# Nanobody variants against a heme-degrading monooxygenase

The target is a heme-degrading monooxygenase from Bacillales.

Target sequence: MIIVNNITKIKKGEGYKLVERFDKTGKIESMEGFLGLEVMITDKLRDYDEVTISTRWDSQESFNNWKNSDAFKQAHSHKGGRPDYIISNKIAFYQVKVTRQPIATIV

Starting nanobody sequence: QLQLVESGGGLVQAGGSLRLSCTASGSVRLMGWFRQGPGKEREFVAVIFWNSGSTYYVDSVKGRFTISRDNAKNTLYLQMNSLKSEDTAVYYCAAKVSDGWEWEYWGKGTRVTVSS

Backbone model:
């Protein structure tokens, strides 16, 4: 299992604009090997907002198939250019090595 | 076409509370609150993502204001607690129904005055 995080710096107070774009079902949900997506806002930042789109995949191959798909190209088509609220972004790749689960509380 | 009907503004002492309401006449994709203080530009206050129900706030109101919705009444709320003089403003309800960048629909605004 892998996780791919797209970590985006955004103008202060405008992070909700990126979150909004993911408040719907997209074509990614139908991709082979897709395990889930979260959109997260980083707490306690002072000078900018930070929004992370985190995706989980069963393999690197499954992510590569998504990245090369027509669905990906359509989802990332920017008619009129990059939105002005985005300062920068970076992509981090993670190999999940250990997962732990909660234990039922004895009450 | 979409109508936003606001209520709940008024005069309140510092440390007090008010609850604003905004009813939408149809389906929305996003609703939020904005405010415009004296001599200031209109600023973002809070938003609720209509499908997920998650919320986002400007830092100055976090922990004091709560945005919420009632899907059965198609109504947006803003519970404002621990009010401060800097919260004095005209509060506007806003909505989007499309994927565009602009807020498409605006309420007429309701005045909130916080006296010390």
């Amino acid at each position: 299992m892998i996780i791919v995080n797209n970590i985006t710096k955004i103008k202060k107070g405008e992070g909700y604009k990126l979150v909004e774009r993911f408040d719907k079902t997209g074509k990614i949900e139908s991709m082979e090997g897709f395990l889930g997506l979260e959109v997260m806002i980083t707490d306690k930042l002072r000078d900018y907002d930070e929004v992370t789109i985190s995706t989980r995949w069963d393999s690197q191959e499954s992510f590569n198939n998504w990245k090369n798909s027509d669905a990906f190209k359509q989802a990332h088509s920017h008619k009129g250019g990059r939105p002005d609220y985005i300062i920068s972004n970076k992509i981090a790749f993670y190999q999940v090595k250990v997962t732990r689960q909660p234990i039922a509380t004895i009450v | 076409q979409l109508q936003l009907v606001e209520s709940g503004g008024g005069l309140v002492q510092a440390g007090g509370s008010l609850r604003l309401s905004c009813t939408a006449s149809g389906s929305v994709r996003l609703m939020g609150w904005f405010r415009q203080g004296p001599g200031k530009e209109r600023e973002f206050v809070a938003v609720i993502f209509w499908n997920s129900g998650s919320t986002y706030y400007v830092d100055s109101v976090k922990g004091r204001f709560t945005i919420s919705r009632d899907n059965a009444k198609n109504t947006l709320y803003l519970q404002m607690n621990s009010l401060k003089s800097e919260d004095t403003a005209v509060y506007y309800c806003a909505a989007k129904v499309s994927d565009g960048w602009e807020w498409e629909y605006w309420g007429k605004g309701t005045r909130v005055t916080v006296s010390s």

All structures and outcomes here are computed predictions, and none is measured in an assay.

## The face around target Y16, K17 and D23

Round 1 changes Y to I at position 56 of the binder (numbering runs sequentially along each chain, without an antibody scheme). The starting design cannot be placed reliably on the target, so Y56 has no assignable contacts. This binder is predicted to match the start in binding the target. I56 is modelled against target Y16, V19 and I41, but these contacts bring no clear gain, and the change is not kept.

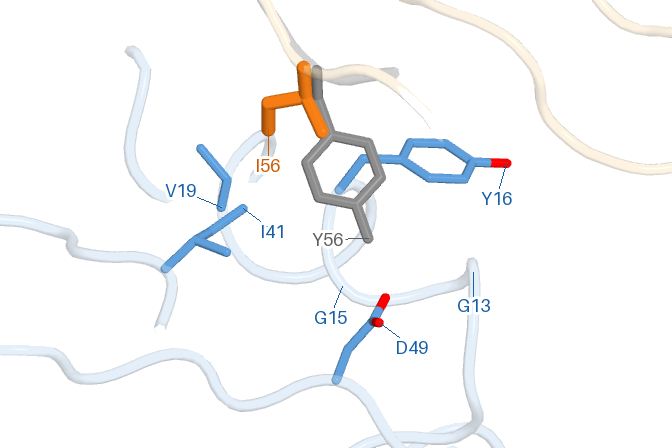
Y to I at position 56 near target Y16, V19 and I41, with the old side chain gray, the new one orange and target residues blue. Throughout, dashed lines are the polar contacts of just the one model drawn; the text counts only contacts that most of the models share.

Round 2 changes W to P at position 103, again in the starting design, where the contacts of W103 are uncertain. When you put this change into the binder, predicted affinity rises sharply, and it becomes the best design so far. P103 only grazes target Y16, so direct contact hardly explains the gain. Proline restricts the backbone and may hold this loop in a shape that suits the target.

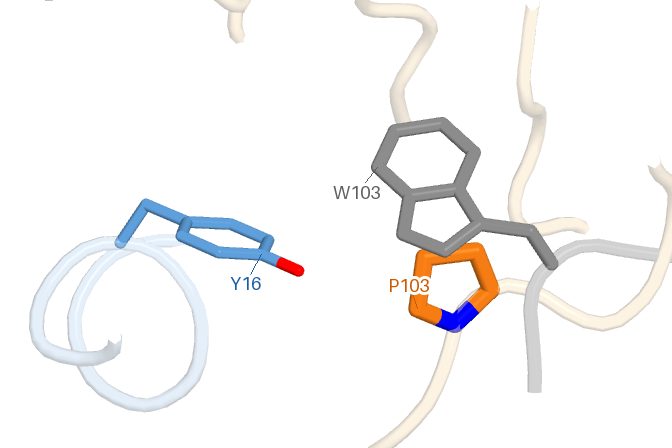
W to P at position 103, with target Y16.

Round 3 changes E to W at position 102, where the glutamate lies against target K17 and forms a salt bridge with it. The binder with W102 is a far weaker predicted hit than the best design so far, and is dropped. It has no dependable placement on the target. Probably a bulky, neutral ring is a poor substitute for an acid beside that lysine.

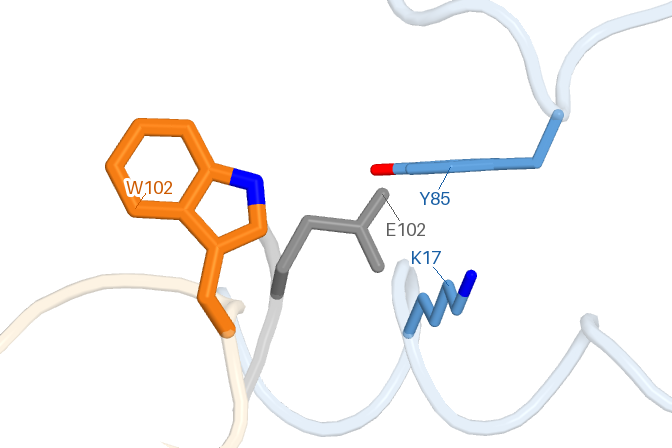
E to W at position 102, with target K17 and Y85.

Round 4 changes S to N at position 52. The serine hydrogen bonds to target D23 through both backbone and side chain. The N52 variant is predicted to bind the target much worse, so S52 stays. No reliable complex emerges to show why, though the amide may fit the local hydrogen bond geometry poorly.

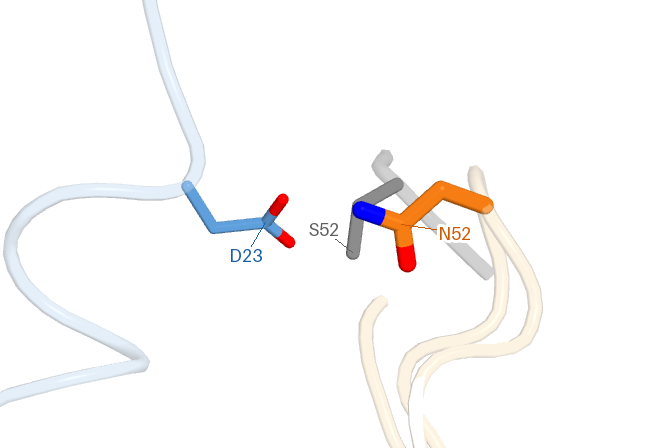
S to N at position 52, with target D23.

Round 5 changes Y to M at position 56. In the best design so far, the tyrosine rests on target I41. The binder carrying M56 is predicted to outperform that design, and M56 is carried forward with P103. Methionine keeps the contact with target I41 and also reaches G15 and Y16. A flexible, nonpolar chain probably follows this hydrophobic patch better than a rigid ring does.

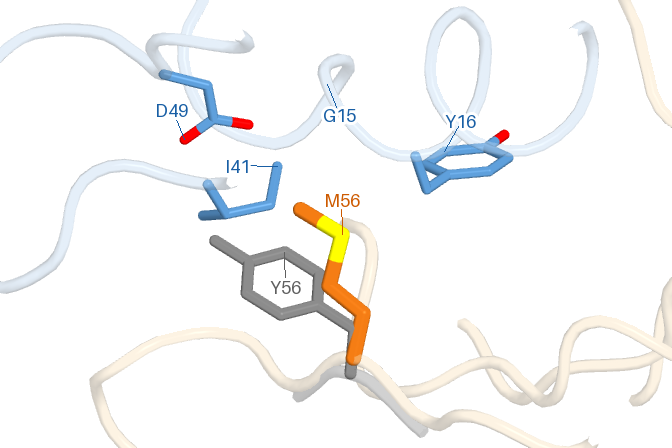
Y to M at position 56, with target G15, Y16 and I41.

## The target helix from Y16 to R21 and its neighbouring loops

Round 6 changes N to R at position 51 and D to M at position 99. Binder N51 lies against target D23 and shares a backbone hydrogen bond with it. Binder D99 has a backbone hydrogen bond to target R21 and a salt bridge with K24. When you put both changes in, predicted affinity falls steeply, and neither is kept. The binder's position becomes uncertain, and this round alone cannot say which change is responsible.

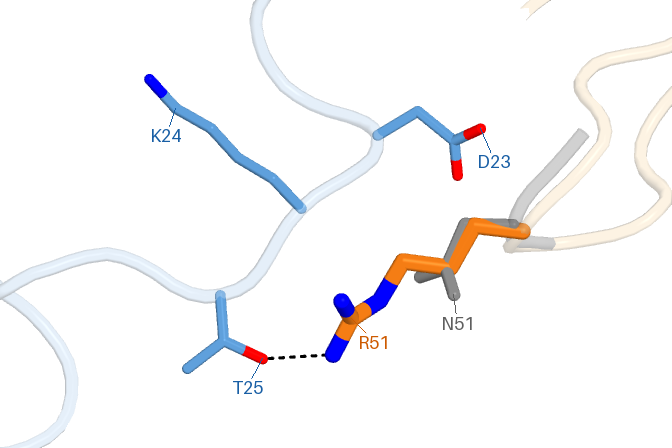
N to R at position 51, with target D23, K24 and T25.

Round 7 changes F to L at position 49 and E to D at position 102. Binder F49 touches target Y16, V19, E20 and D23, while E102 lies against target K17 and pairs with its charge. The binder with both changes is a stronger predicted hit and becomes the best design so far.

L49 keeps all of the ring's partners except target Y16. D102 retains the salt bridge and adds a hydrogen bond to target Y85. Elsewhere, binder M56 reaches target V19, and binder W50 loses a backbone hydrogen bond to target D23. The two smaller side chains may let the surfaces settle together better, but neither change can take the credit alone.

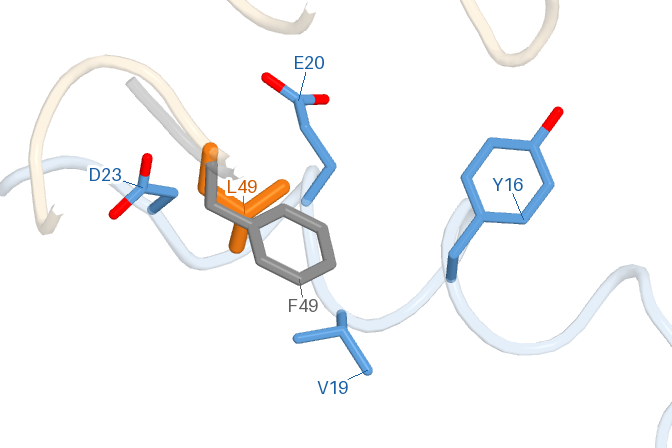
F to L at position 49, with target Y16, V19, E20 and D23.

Round 8 changes D to N at position 99, removing the charge from a residue that forms a salt bridge with target K24 and a backbone hydrogen bond to R21. The N99 variant is predicted to bind about as well, and D99 stays. The backbone bond survives while the salt bridge goes, which suggests that the charge is dispensable when the side chain keeps its shape.

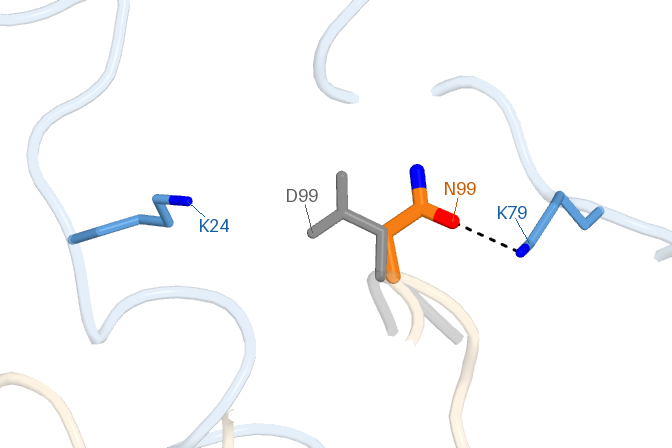
D to N at position 99, with target K24 and K79.

Round 9 changes W to M at position 101. The tryptophan touches K17, L18 and R21 on the target's helix, and P83, Y85 and I86 in a target loop. This binder is predicted to underperform the best design so far by a wide margin, and is dropped. M101 reaches only target P83. Binder R29 and L49 also lose packing against target E20 and V19 respectively, and binder D99 loses its backbone bond to target R21. The broad indole ring probably spans helix and loop and steadies the surrounding interface.

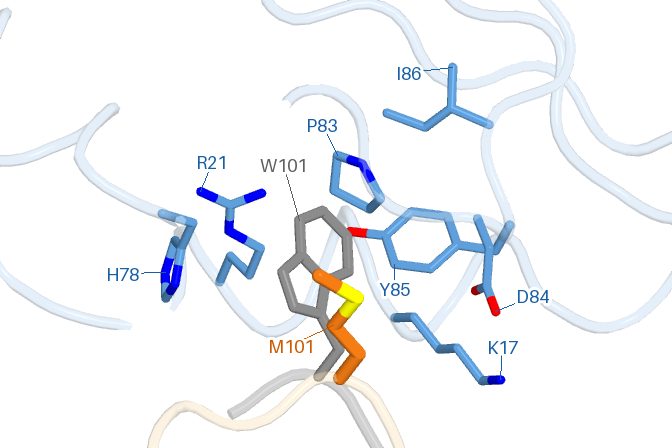
W to M at position 101, with target K17, R21, P83, Y85 and I86.

## Around target E20 and R21

Round 10 changes K to R at position 96, where the lysine runs alongside target E20 and forms a salt bridge with it. When you put arginine here, computed affinity falls a long way, so K96 stays. R96 keeps the salt bridge but not the packing. Binder R29 and L30 also stop packing against E20, and R29 loses its own salt bridge there. The wider guanidinium group may disturb this cluster even though the charge is unchanged.

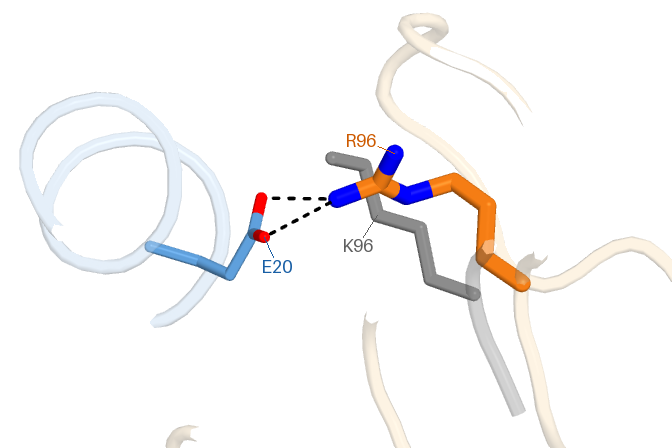
K to R at position 96, with target E20.

Round 11 changes L to G at position 30, whose leucine sits against target Y16 and E20. The binder with G30 is a much weaker predicted hit and is set aside. Glycine makes no lasting contact with the target, and binder R29 loses its hold on target E20, although binder W50 regains its backbone bond to target D23. The leucine likely both covers the helix and helps position its neighbour.

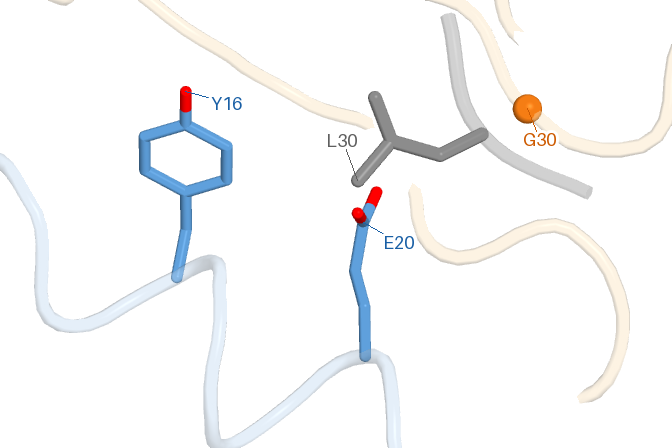
L to G at position 30, with target Y16 and E20.

Round 12 changes D to S at position 99, where the aspartate has its backbone bond to target R21 and its salt bridge with K24. The S99 variant is predicted to bind worse and is not kept. Serine retains the backbone bond and loses the salt bridge, as asparagine does, but here binder G100 also loses its backbone bond to target R21. The cost therefore seems to lie in loop geometry more than in charge.

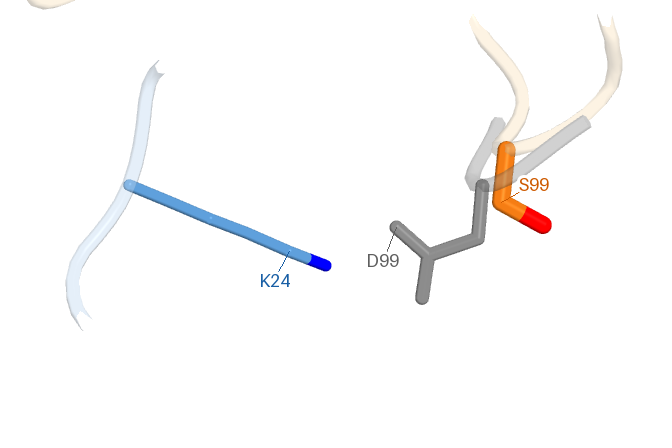
D to S at position 99, with target K24.

Round 13 changes L to H at position 49 and G to D at position 100. Binder L49 touches target V19, E20 and D23, and G100 has a backbone bond to target R21. This binder is predicted to underperform the best design so far severely, and is dropped. It cannot be placed with confidence. A polar histidine may suit the leucine's site poorly, or the loop may need glycine's freedom, but the two effects are not separated.

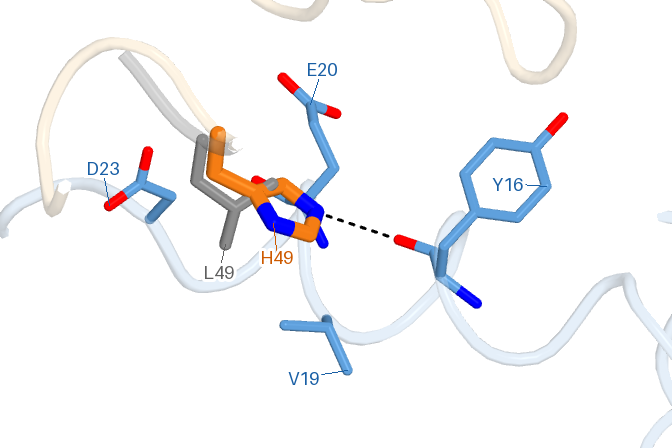
L to H at position 49, with target Y16, V19, E20 and D23.

## The target loop from D23 to T25

Round 14 changes N to R at position 51, this time alone. The asparagine has a backbone hydrogen bond to target D23. When you put arginine here, predicted affinity holds, and the best design so far is unchanged. R51 keeps that bond, lies against target D23 and K24, and hydrogen bonds to T25, all without clear benefit. This points to M99 as the likelier cause of the loss in round 6, although the rest of the binder differs between the two rounds.

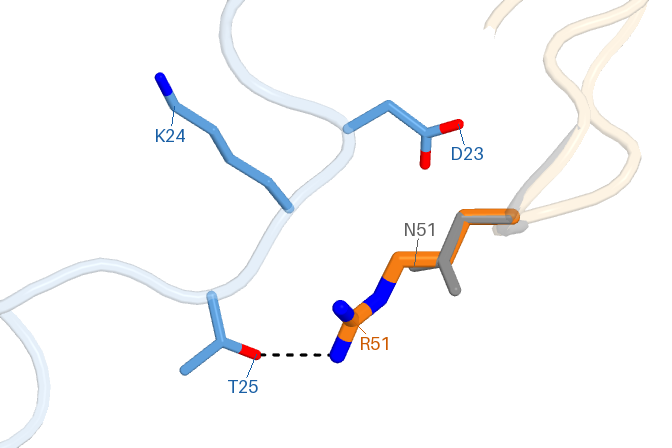
N to R at position 51, with target D23, K24 and T25.

Round 15 changes N to Y at position 51, replacing the same backbone-bonded partner of target D23. The binder with Y51 is a comparable predicted hit and is not adopted. Tyrosine preserves the bond and leans on target D23 and K24, while binder D99 loses its salt bridge with K24. The backbone bond, common to all three residues at position 51, appears to matter more than the side chain.

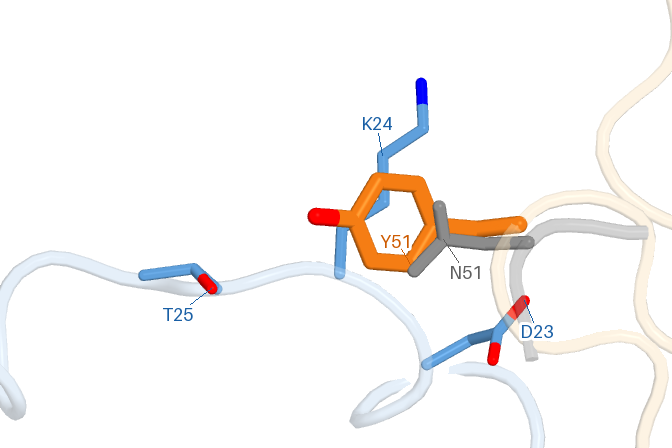
N to Y at position 51, with target D23, K24 and T25.

Round 16 changes N to Y at position 51 and S to K at position 52. Both old residues have backbone bonds to target D23, and the serine adds a side-chain hydrogen bond. The double variant is predicted to bind about as well, so N51 and S52 stay. Both backbone bonds persist, Y51 touches target D23 and K24, and binder D99 again loses its salt bridge. K52 lies against the acidic D23, which may make up for the missing serine bond in a way that asparagine does not.

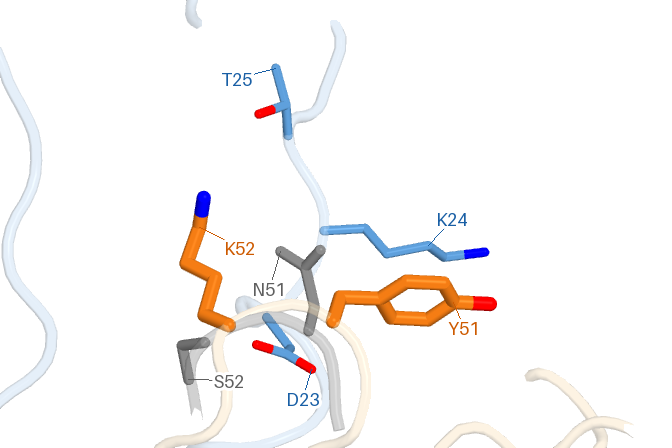
N to Y at position 51 and S to K at position 52, with target D23, K24 and T25.

## The binder loop from position 96 to 103

Round 17 changes K to L at position 96 and W to D at position 101. Binder K96 touches and pairs with target E20, and W101 spans the target's helix and the loop around Y85. The binder carrying both is predicted to underperform the best design so far, and is dropped.

L96 still touches target E20 but cannot form a salt bridge. D101 forms one with target R21 and touches Y85, and binder K62 gains another with target D43. Binder D99 and G100 lose their backbone bonds to target R21, and binder R29 stops packing against target E20. The new charge pairs may partly offset the lost ring, though the two changes cannot be weighed separately.

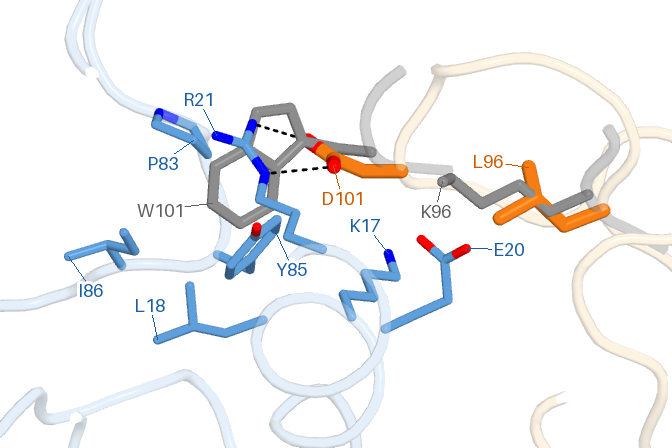
W to D at position 101 and K to L at position 96, with target K17, E20, R21, P83 and Y85.

Round 18 changes P to R at position 103, where the proline only brushes target Y16 and K17. When you put arginine here, predicted affinity falls sharply, so P103 stays. R103 finds no stable partner on the target. Binder R29 and L30 lose packing against target E20 and Y16 respectively, while binder W50 regains its backbone bond to target D23. These shifts fit the idea that proline acts through the shape of the binder.

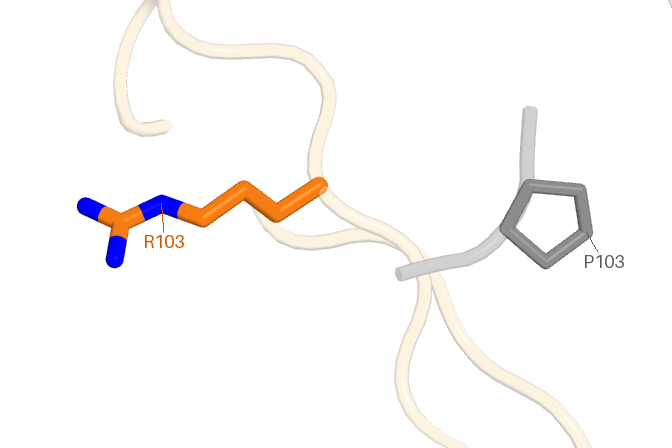
P to R at position 103, with the old binder laid onto the new pose and no target residue near enough to draw.

Round 19 changes D to E at position 99 and G to E at position 100. Both old residues have backbone bonds to target R21, and D99 also pairs with target K24. The binder with two glutamates is a weaker predicted hit and is not kept. E99 preserves both interactions, but E100 loses its bond and only skims R21, and binder L49 loses contact with target V19. The contacts make the loss of glycine the likelier cause, although no variant tests it alone.

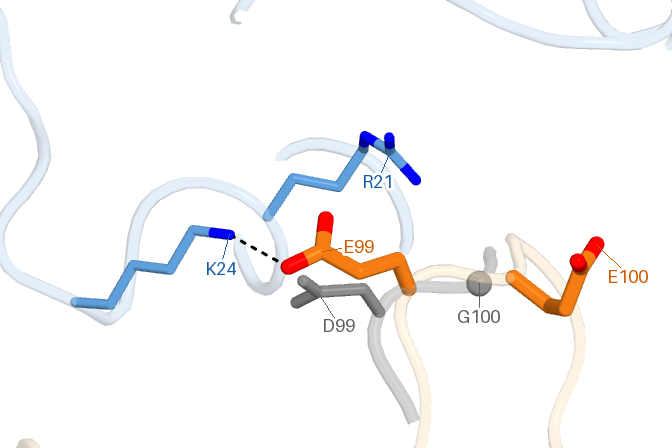
D to E at position 99 and G to E at position 100, with target R21 and K24.

## The whole interface

The best design overall comes from round 7. It carries F to L at position 49, Y to M at position 56, E to D at position 102 and W to P at position 103. It is predicted to bind far better than the start, and its interface is modelled with confidence.

Final sequence: QLQLVESGGGLVQAGGSLRLSCTASGSVRLMGWFRQGPGKEREFVAVILWNSGSTMYVDSVKGRFTISRDNAKNTLYLQMNSLKSEDTAVYYCAAKVSDGWDPEYWGKGTRVTVSS

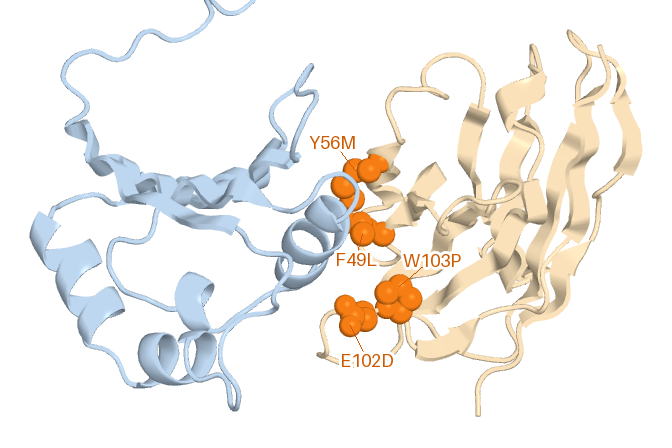
The final complex, with the target pale blue, the binder pale orange and the side chains that differ from the start as orange spheres.

The predictions favor a binder that covers the target's helix from Y16 to R21 with nonpolar side chains. Tryptophan at 101 bridges that helix and the target loop around Y85, leucine at 30 covers target Y16 and E20, and flexible methionine at 56 reaches target Y16, V19 and I41. Binder L49 also lies along the helix, while F34, F44 and V47, none of them varied, surround target Y16.

For polar contacts, they favor lysine at 96 against target E20, an acid at 102 against target K17, and backbone hydrogen bonds from positions 51 and 52 to target D23 and from 99 and 100 to target R21. Proline at 103, aspartate or asparagine at 99 and probably glycine at 100 appear to maintain the loop's shape. Position 51 accepts large side chains without gaining from them, and the salt bridge to target K24 seems optional.

The predictions disfavor removing the ring at 101 or the side chain at 30, arginine at 96 or 103, tryptophan at 102 or 103, asparagine at 52, and serine or probably methionine at 99.